Minibinder design against 4-hydroxybenzoyl-CoA thioesterase

The target is 4-hydroxybenzoyl-CoA thioesterase from Actinomycetes.

Target sequence: MNGLRPVVRRVEHVDTDAAGVVHFSRYASLMETAILENLESLGQGVTALADDGLDLAVAETHLKYHLPARFPDEVSITVRVDRVGGASCRLHSQIHRTADGETALLASGDLVLCVVDRARGTVAPLPAPLRQTLRDRLTRATA

Starting binder sequence: SEELRRAKRALREAIRTFREGIRTGSPELLEKAKEQAMELPKRIDDEEVVEPATEIWEEVNRLAQ

In silico complex, binder last:
């Protein structure tokens, strides 16, 4: 399995609404955090792109909500690479609540990322190092 | 495949435009080559097309510095 590393976070009180439940937009934020932390640790994240005048952008987000999260739930955000194209990639992320040997799926999502040339504001090809790094971690759909 | 054959033809056109832009010193032809090259990674994943297209894109950008 060549997936990316899970990221662990605690739900904070500021993340919750008046009913004490995590606002739905926080799930997307957690998924993005997990993606960015993994890319950064592989040397192919926002910092490396910025050195080349490039920005990482999320082109599409598709989320499914399964169960609510509450302060102070501990969550694990997993990320896998589902597809790598020449100018974009698709990642899948899942957020699980973990407690004493139990896990529950809270949210799942697909995120499409692309790279933008900062000076021109236009889509750029995925740089070869980033493209290869993602391909090396591509999730295989074999049984 | 049909898609790959069309993409390889488009790549040859981008290379031709790029070479003409270099030979004549034409910023307009270099920008056209960059545009032609950028369309390929958006629609094809094959490295025989993506890598040369990416190289044209990068080279035109480097020349514009």
């Amino acid at each position: 399995m060549n997936g990316l590393r899970p990221v662990v976070r605690r739900v904070e009180h500021v993340d919750t609404d008046a009913a004490g439940v995590v606002h739905f937009s926080r799930y997307a934020s957690l998924m993005e955090t997990a993606i960015l932390e993994n890319l950064e640790s592989l040397g192919q994240g926002v910092t490396a792109l910025a050195d080349d005048g490039l920005d990482l952008a999320v082109a599409e987000t598709h989320l499914k909500y399964h169960l609510p999260a509450r302060f102070p739930d501990e969550v694990s955000i997993t990320v896998r690479v589902d597809r790598v194209g020449g100018a974009s990639c698709r990642l899948h992320s899942q957020i699980h609540r973990t407690a004493d040997g139990e896990t529950a799926l809270l949210a799942s999502g697909d995120l499409v990322l692309c790279v933008v040339d900062r000076a021109r504001g236009t889509v750029a090809p995925l740089p070869a190092p980033l493209r290869q790094t993602l391909r090396d971690r591509l999730t295989r759909a074999t049984a | 495949s049909e898609e790959l054959r069309r993409a390889k033809r488009a790549l040859r056109e981008a290379i031709r435009t790029f070479r003409e832009g270099i030979r004549t010193g034409s910023p307009e032809l270099l920008e056209k080559a960059k545009e032609q090259a950028m369309e390929l990674p958006k629609r094809i994943d094959d490295e025989e097309v993506v890598e040369p297209a990416t190289e044209i894109w990068e080279e035109v950008n480097r020349l514009a510095q």

All structures and outcomes here come from computation, not from experiment.

1. The replacement E58Y is flagged as far tighter in predicted binding than the starting design. Binder E58, on helix 3, has no lasting contact with the target. Tyrosine lies against target L54, P125 and P127 and hydrogen-bonds to the P125 backbone. The ring probably suits this nonpolar patch, while the hydroxyl finds a polar partner. This candidate becomes the template, the best design so far, on which replacements are made.

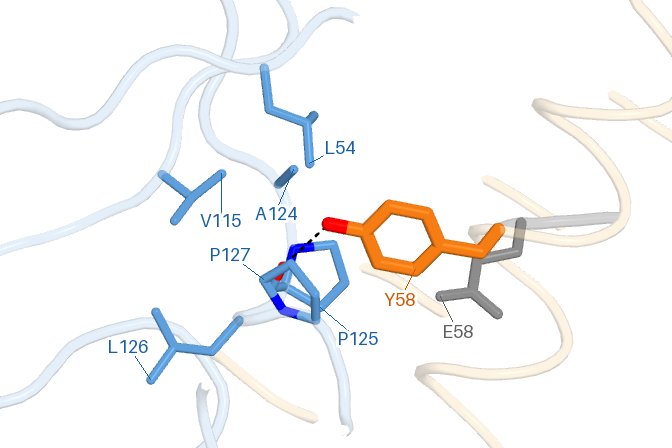
E58Y near target L54, P125 and P127, with the old side chain gray, the new one orange and target residues blue. Throughout, dashed lines are the polar contacts of just the one model drawn; some don't hold up in repeat predictions, and the text doesn't count them.

2. If the binder undergoes K34R, K42L and W57Y, its complex is predicted to form more readily. On helix 3, Y57 keeps tryptophan's packing against target A124 and P125, and both it and binder N61 now hydrogen-bond to target D117, plausibly suiting that carboxylate. On helix 2, R34 rests against target R120 despite their like charges, while position 42 still only grazes target A87. No replacement is isolated, and all three enter the template.

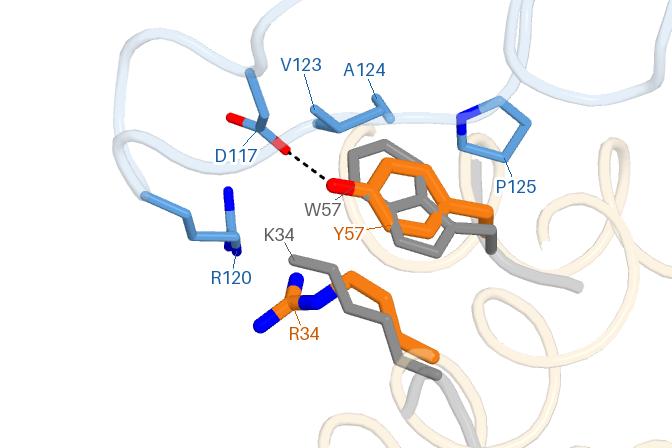
W57Y and K34R with target D117, R120, A124 and P125.

3. Carrying R6K, Y58Q and N61Q, the binder is greatly impaired in predicted binding. Q58 only brushes target P127 and A128, giving up tyrosine's packing and hydrogen bond. This seems the likeliest cause, since Q61 bonds to both target D117 and R120, and position 6, on helix 1, stays outside the interface.

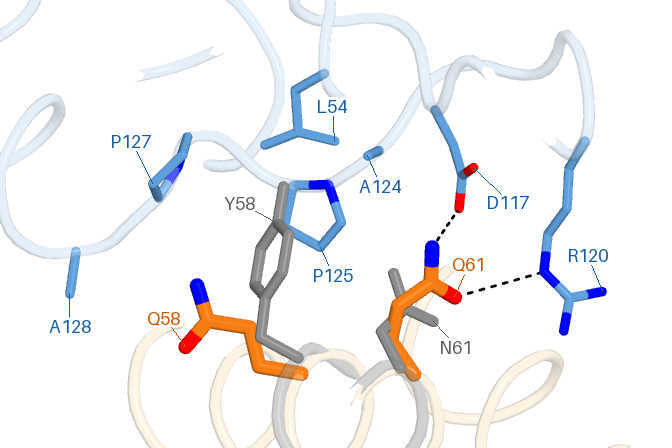
Y58Q and N61Q with target L54, D117, R120, P125 and P127.

4. Once Y58W is in the sequence, affinity is expected to be much lower than the template's. Tryptophan covers target L54, A124, P125 and P127 but makes no bond to the P125 backbone, and binder Y57 loses its bond to target D117. A larger ring apparently cannot make up for these polar contacts.

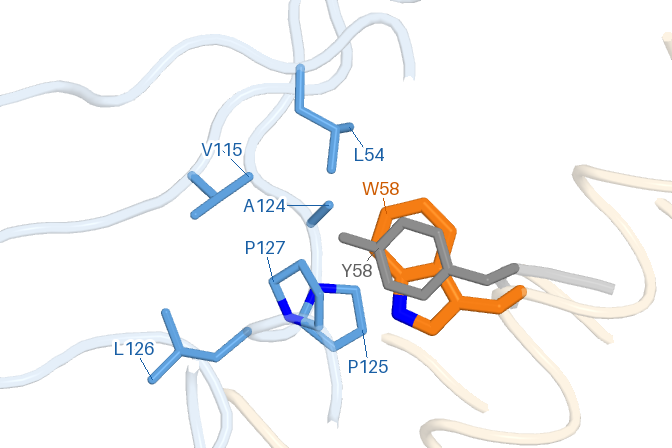
Y58W beside target L54, A124, P125 and P127.

5. With E35D, I44Y, E47D and E48S in place, predicted binding rises. D35, on helix 2, forms a salt bridge to target R120 that glutamate did not, while D47, on helix 3, keeps the bridges to target R131 and R135. Loop residue Y44 grazes target G86, and position 48 remains without a steady partner. The new charge pair may explain the gain, though it is not tested alone. All four replacements join the template.

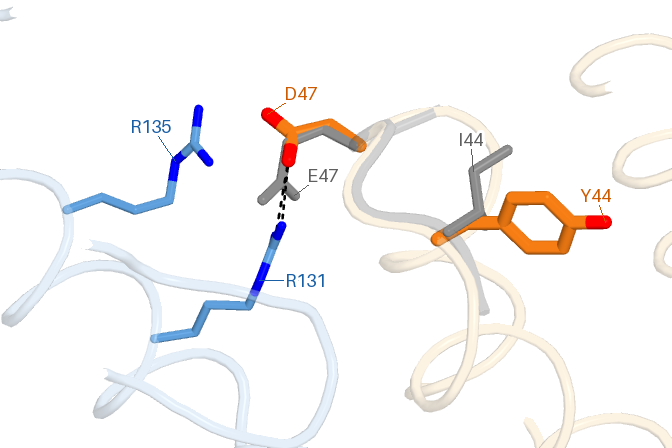
E47D and I44Y with target R131 and R135.

6. The candidate with P41S, Y57I, Y58M and N61H is flagged as probably far looser than the template. It cannot be placed reliably on the target, so its contacts are unknown. It removes the side chains that hydrogen-bond to target D117 and P125, along with the helix 2 proline that sits against target G86 and P125.

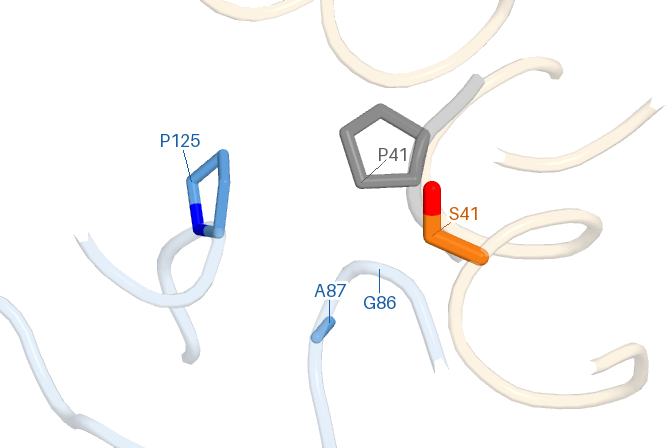
P41S beside target G86, A87 and P125.

7. If the binder undergoes P41H, L42I and Y58I, the complex is expected to form much less readily. H41 keeps proline's contacts and I42 still skims target A87, but I58 makes none of tyrosine's. Binder R34 also loses its packing and D35 its bridge with target R120, and binder T54 leaves target P125, so the damage may be spread across the interface.

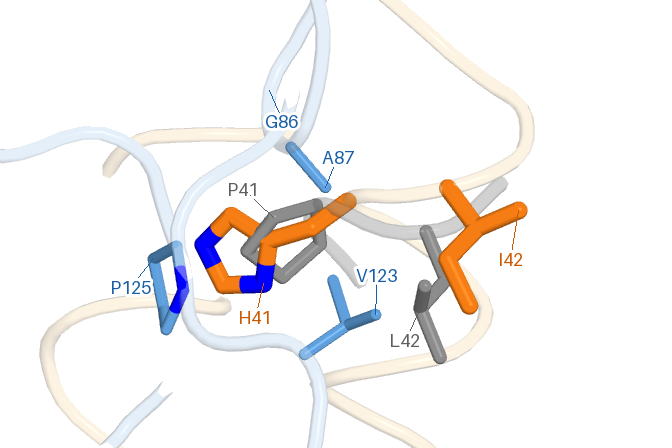
P41H and L42I with target G86, A87, V123 and P125.

8. Carrying R34K, Y58T and N61W, the binder is severely impaired in modelled binding. No dependable arrangement of the complex emerges. Threonine is presumably too short to stand in for tyrosine, and tryptophan may not reproduce asparagine's bond to target D117, but there are no contacts to confirm either idea.

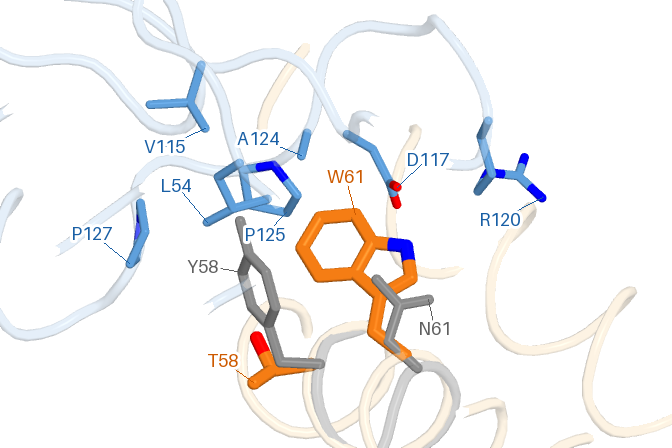
Y58T and N61W laid onto the template's pose, with target L54, D117, P125 and P127.

9. Once Y58V is in the sequence, computed affinity is much lower. Valine has no steady contact with target L54, P125 or P127, and no hydroxyl to offer the backbone. This lone replacement suggests that being nonpolar is not enough at binder position 58: the side chain must also reach the target.

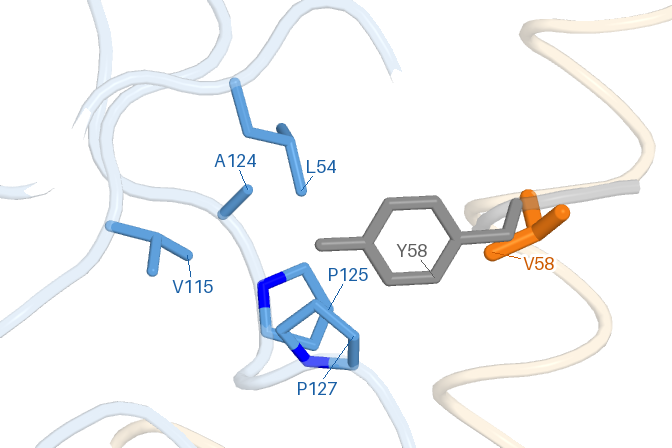
Y58V beside target L54, P125 and P127.

10. With M38V, P41V, Y57W and Y58F in place, predicted binding falls. F58 still meets target L54 and P127 but loses P125 and its hydrogen bond. W57 packs broadly, yet neither it nor binder N61 bonds to target D117. On helix 2, V41 preserves proline's contacts, while V38 only brushes target V123, where methionine spanned V123 to P125. Lost hydrogen bonds and shorter reach may both contribute.

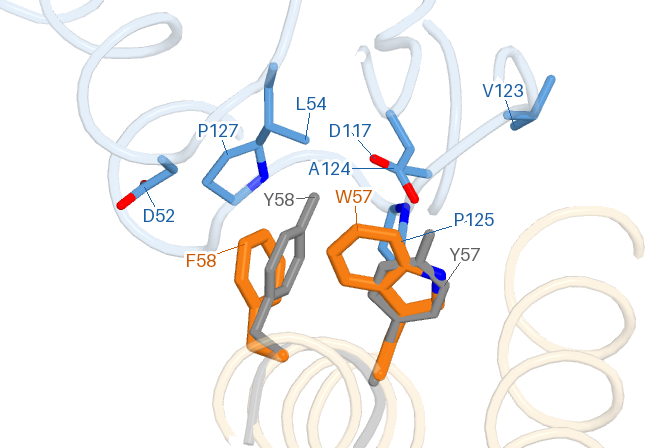
Y57W and Y58F with target L54, D117, P125 and P127.

11. The combination R34D, M38F, V50E and Y58F is flagged as far looser in predicted binding. Its position on the target is uncertain, so contacts cannot explain the result. Among other changes, it removes the hydroxyl at binder position 58 and puts a charge on helix 3 where valine rested against target G86 and R131.

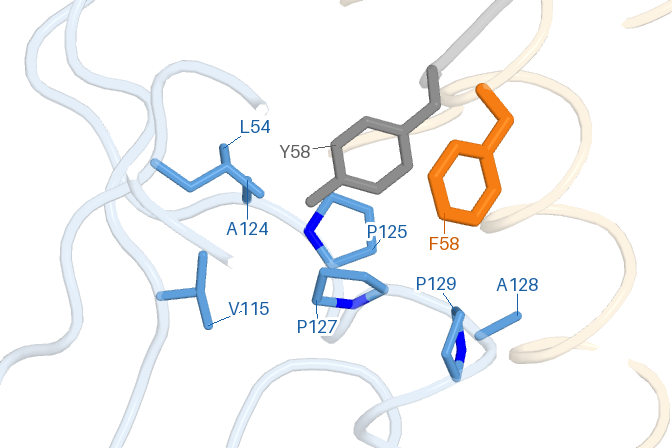
Y58F laid onto the template's pose, with target L54, P125 and P127.

12. If the binder undergoes D47E, Y57W and Y58E, its complex is predicted to form far less readily. E47 keeps the salt bridges to target R131 and R135. However, W57 touches target D117 without a hydrogen bond, and E58 merely skims target P127. All three restore starting residues, and the loss of Y58 probably matters greatly, as in candidate 1 in reverse.

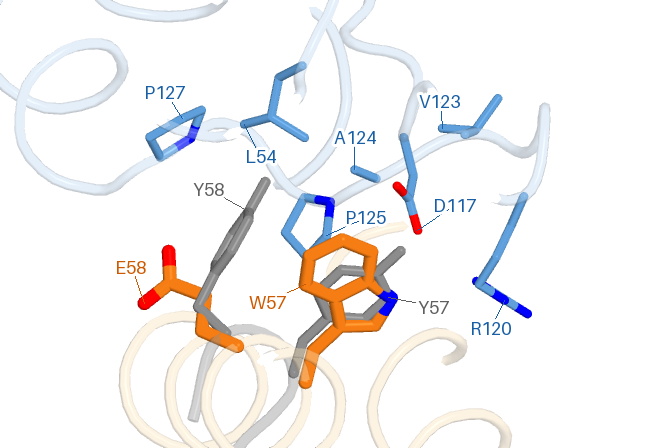
Y57W and Y58E with target L54, D117, P125 and P127.

13. Carrying R34E, P41M and T54Y, the binder is strongly impaired in predicted binding. E34 turns a like-charge pairing with target R120 into a salt bridge, but binder D35 loses its own. M41 and Y54 retain their predecessors' contacts, while binder V50 leaves target R131 and binder Y57 loses its bond to target D117. A sensible local charge pair is apparently outweighed by disturbance elsewhere.

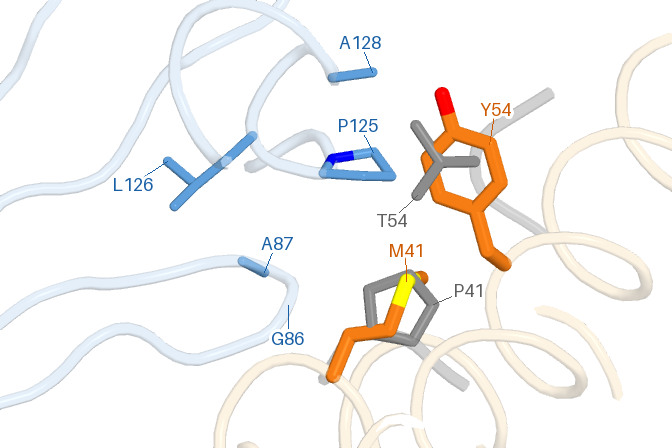
P41M and T54Y with target G86, A87 and P125.

14. Once V50Y, T54M and Y57F are in the sequence, expected affinity is far lower. The candidate has no trustworthy bound structure. Larger side chains at binder positions 50 and 54 could crowd target G86 and P125, and phenylalanine lacks the hydroxyl for target D117, but these remain guesses.

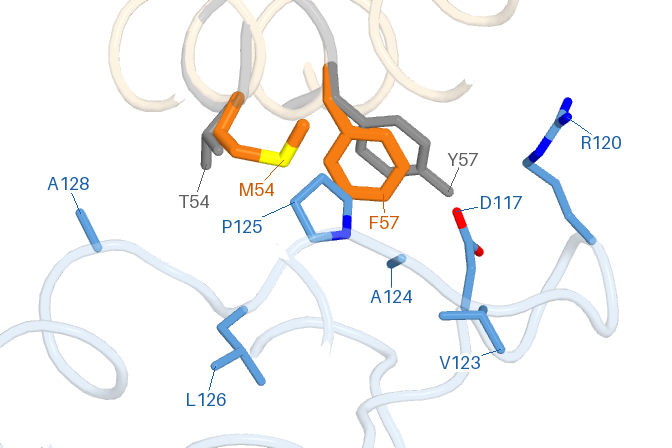
Y57F and T54M laid onto the template's pose, with target D117, A124 and P125.

15. With P41L in place, modelled binding falls sharply. Leucine still lies against target G86 and P125, but the main-chain hydrogen bond to target A87 disappears. Histidine, valine and methionine kept that bond in other candidates, so it does not require proline; leucine may simply shift the local fit.

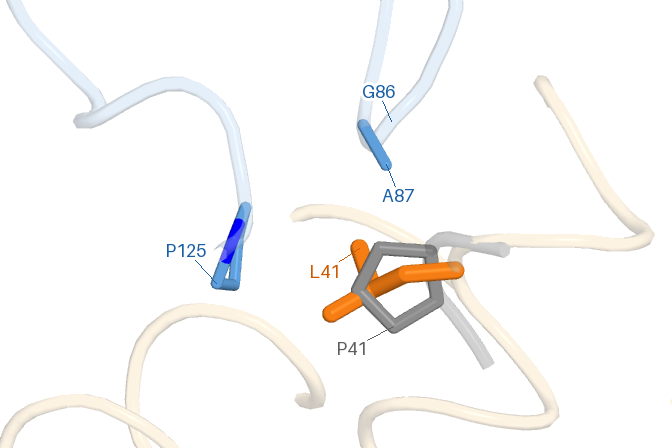
P41L beside target G86, A87 and P125.

16. The candidate with D35Y, M38Y and Y58W is flagged as much looser than the template in computed binding. Y35 gives up the salt bridge to target R120, although binder E31 picks one up. Y38 only grazes target T122 and V123, and W58 meets target L54 and A124 but neither P125 nor P127. Lost contact around target P125 is a plausible cause.

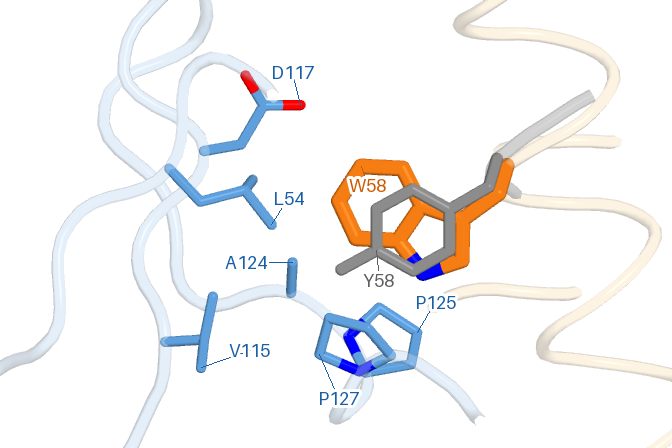
Y58W with target L54, A124, P125 and P127.

17. If the binder undergoes L42H, D45Q and N61L, the complex is expected to form far less readily. H42, like leucine, hardly reaches target A87. Loop position 45 trades a backbone hydrogen bond with target R131 for packing against target G85, and nonpolar L61 cannot keep asparagine's bond to target D117. Either lost bond could matter.

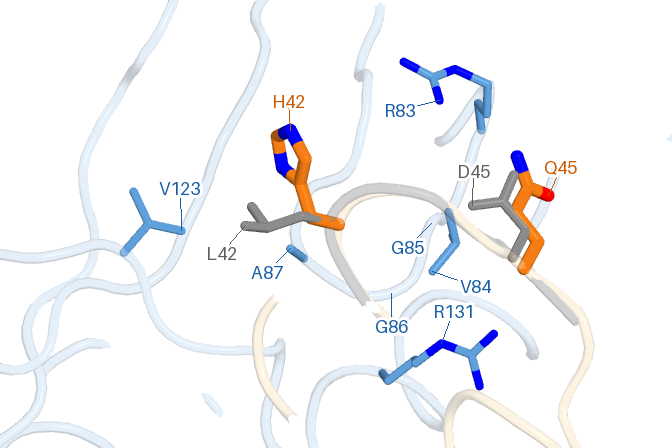
D45Q and L42H with target G85, G86, A87 and R131.

18. Once Y44D is in the sequence, predicted affinity is lower. Both side chains only brush target G86, so the effect looks indirect. Binder P41 loses its contacts with target G86, A87 and P125, while binder L42 takes up packing and a main-chain bond with G86. The loop residue may help set how helix 2 meets the target.

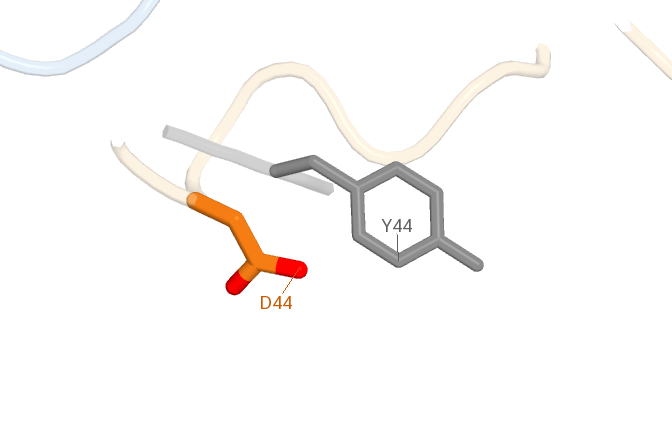
Y44D in the binder's loop.

The best design overall is candidate 5, predicted to bind far better than the start and with a confidently modelled interface. It carries K34R, E35D, K42L, I44Y, E47D, E48S, W57Y and E58Y.

Final binder sequence: SEELRRAKRALREAIRTFREGIRTGSPELLEKARDQAMELPLRYDDDSVVEPATEIYYEVNRLAQ

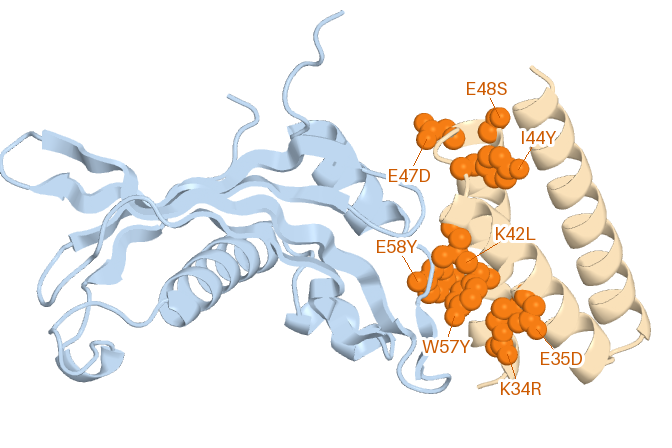
The final complex, with the target pale blue, the binder pale orange and side chains that differ from the start as orange spheres.

The predictions favor a binder built around target P125. The clearest preference is for tyrosine at binder position 58, whose ring covers target L54, P125 and P127 while its hydroxyl bonds to the backbone. Binder M38 and T54 add packing against P125, and binder P41 and V50 sit against the target loop at G86.

Around this core, the predictions favor hydrogen-bond donors, binder Y57 and N61, facing target D117. They also favor acidic side chains opposite the arginines: binder D35 for target R120, and binder D47 for target R131 and R135. These preferences are less certain because they come from grouped replacements.

The single replacements argue against tryptophan or valine at binder position 58, leucine at 41 and aspartate at 44. The grouped ones suggest also avoiding the loss of polar groups at 57 and 61, and added bulk at 38, 50 and 54.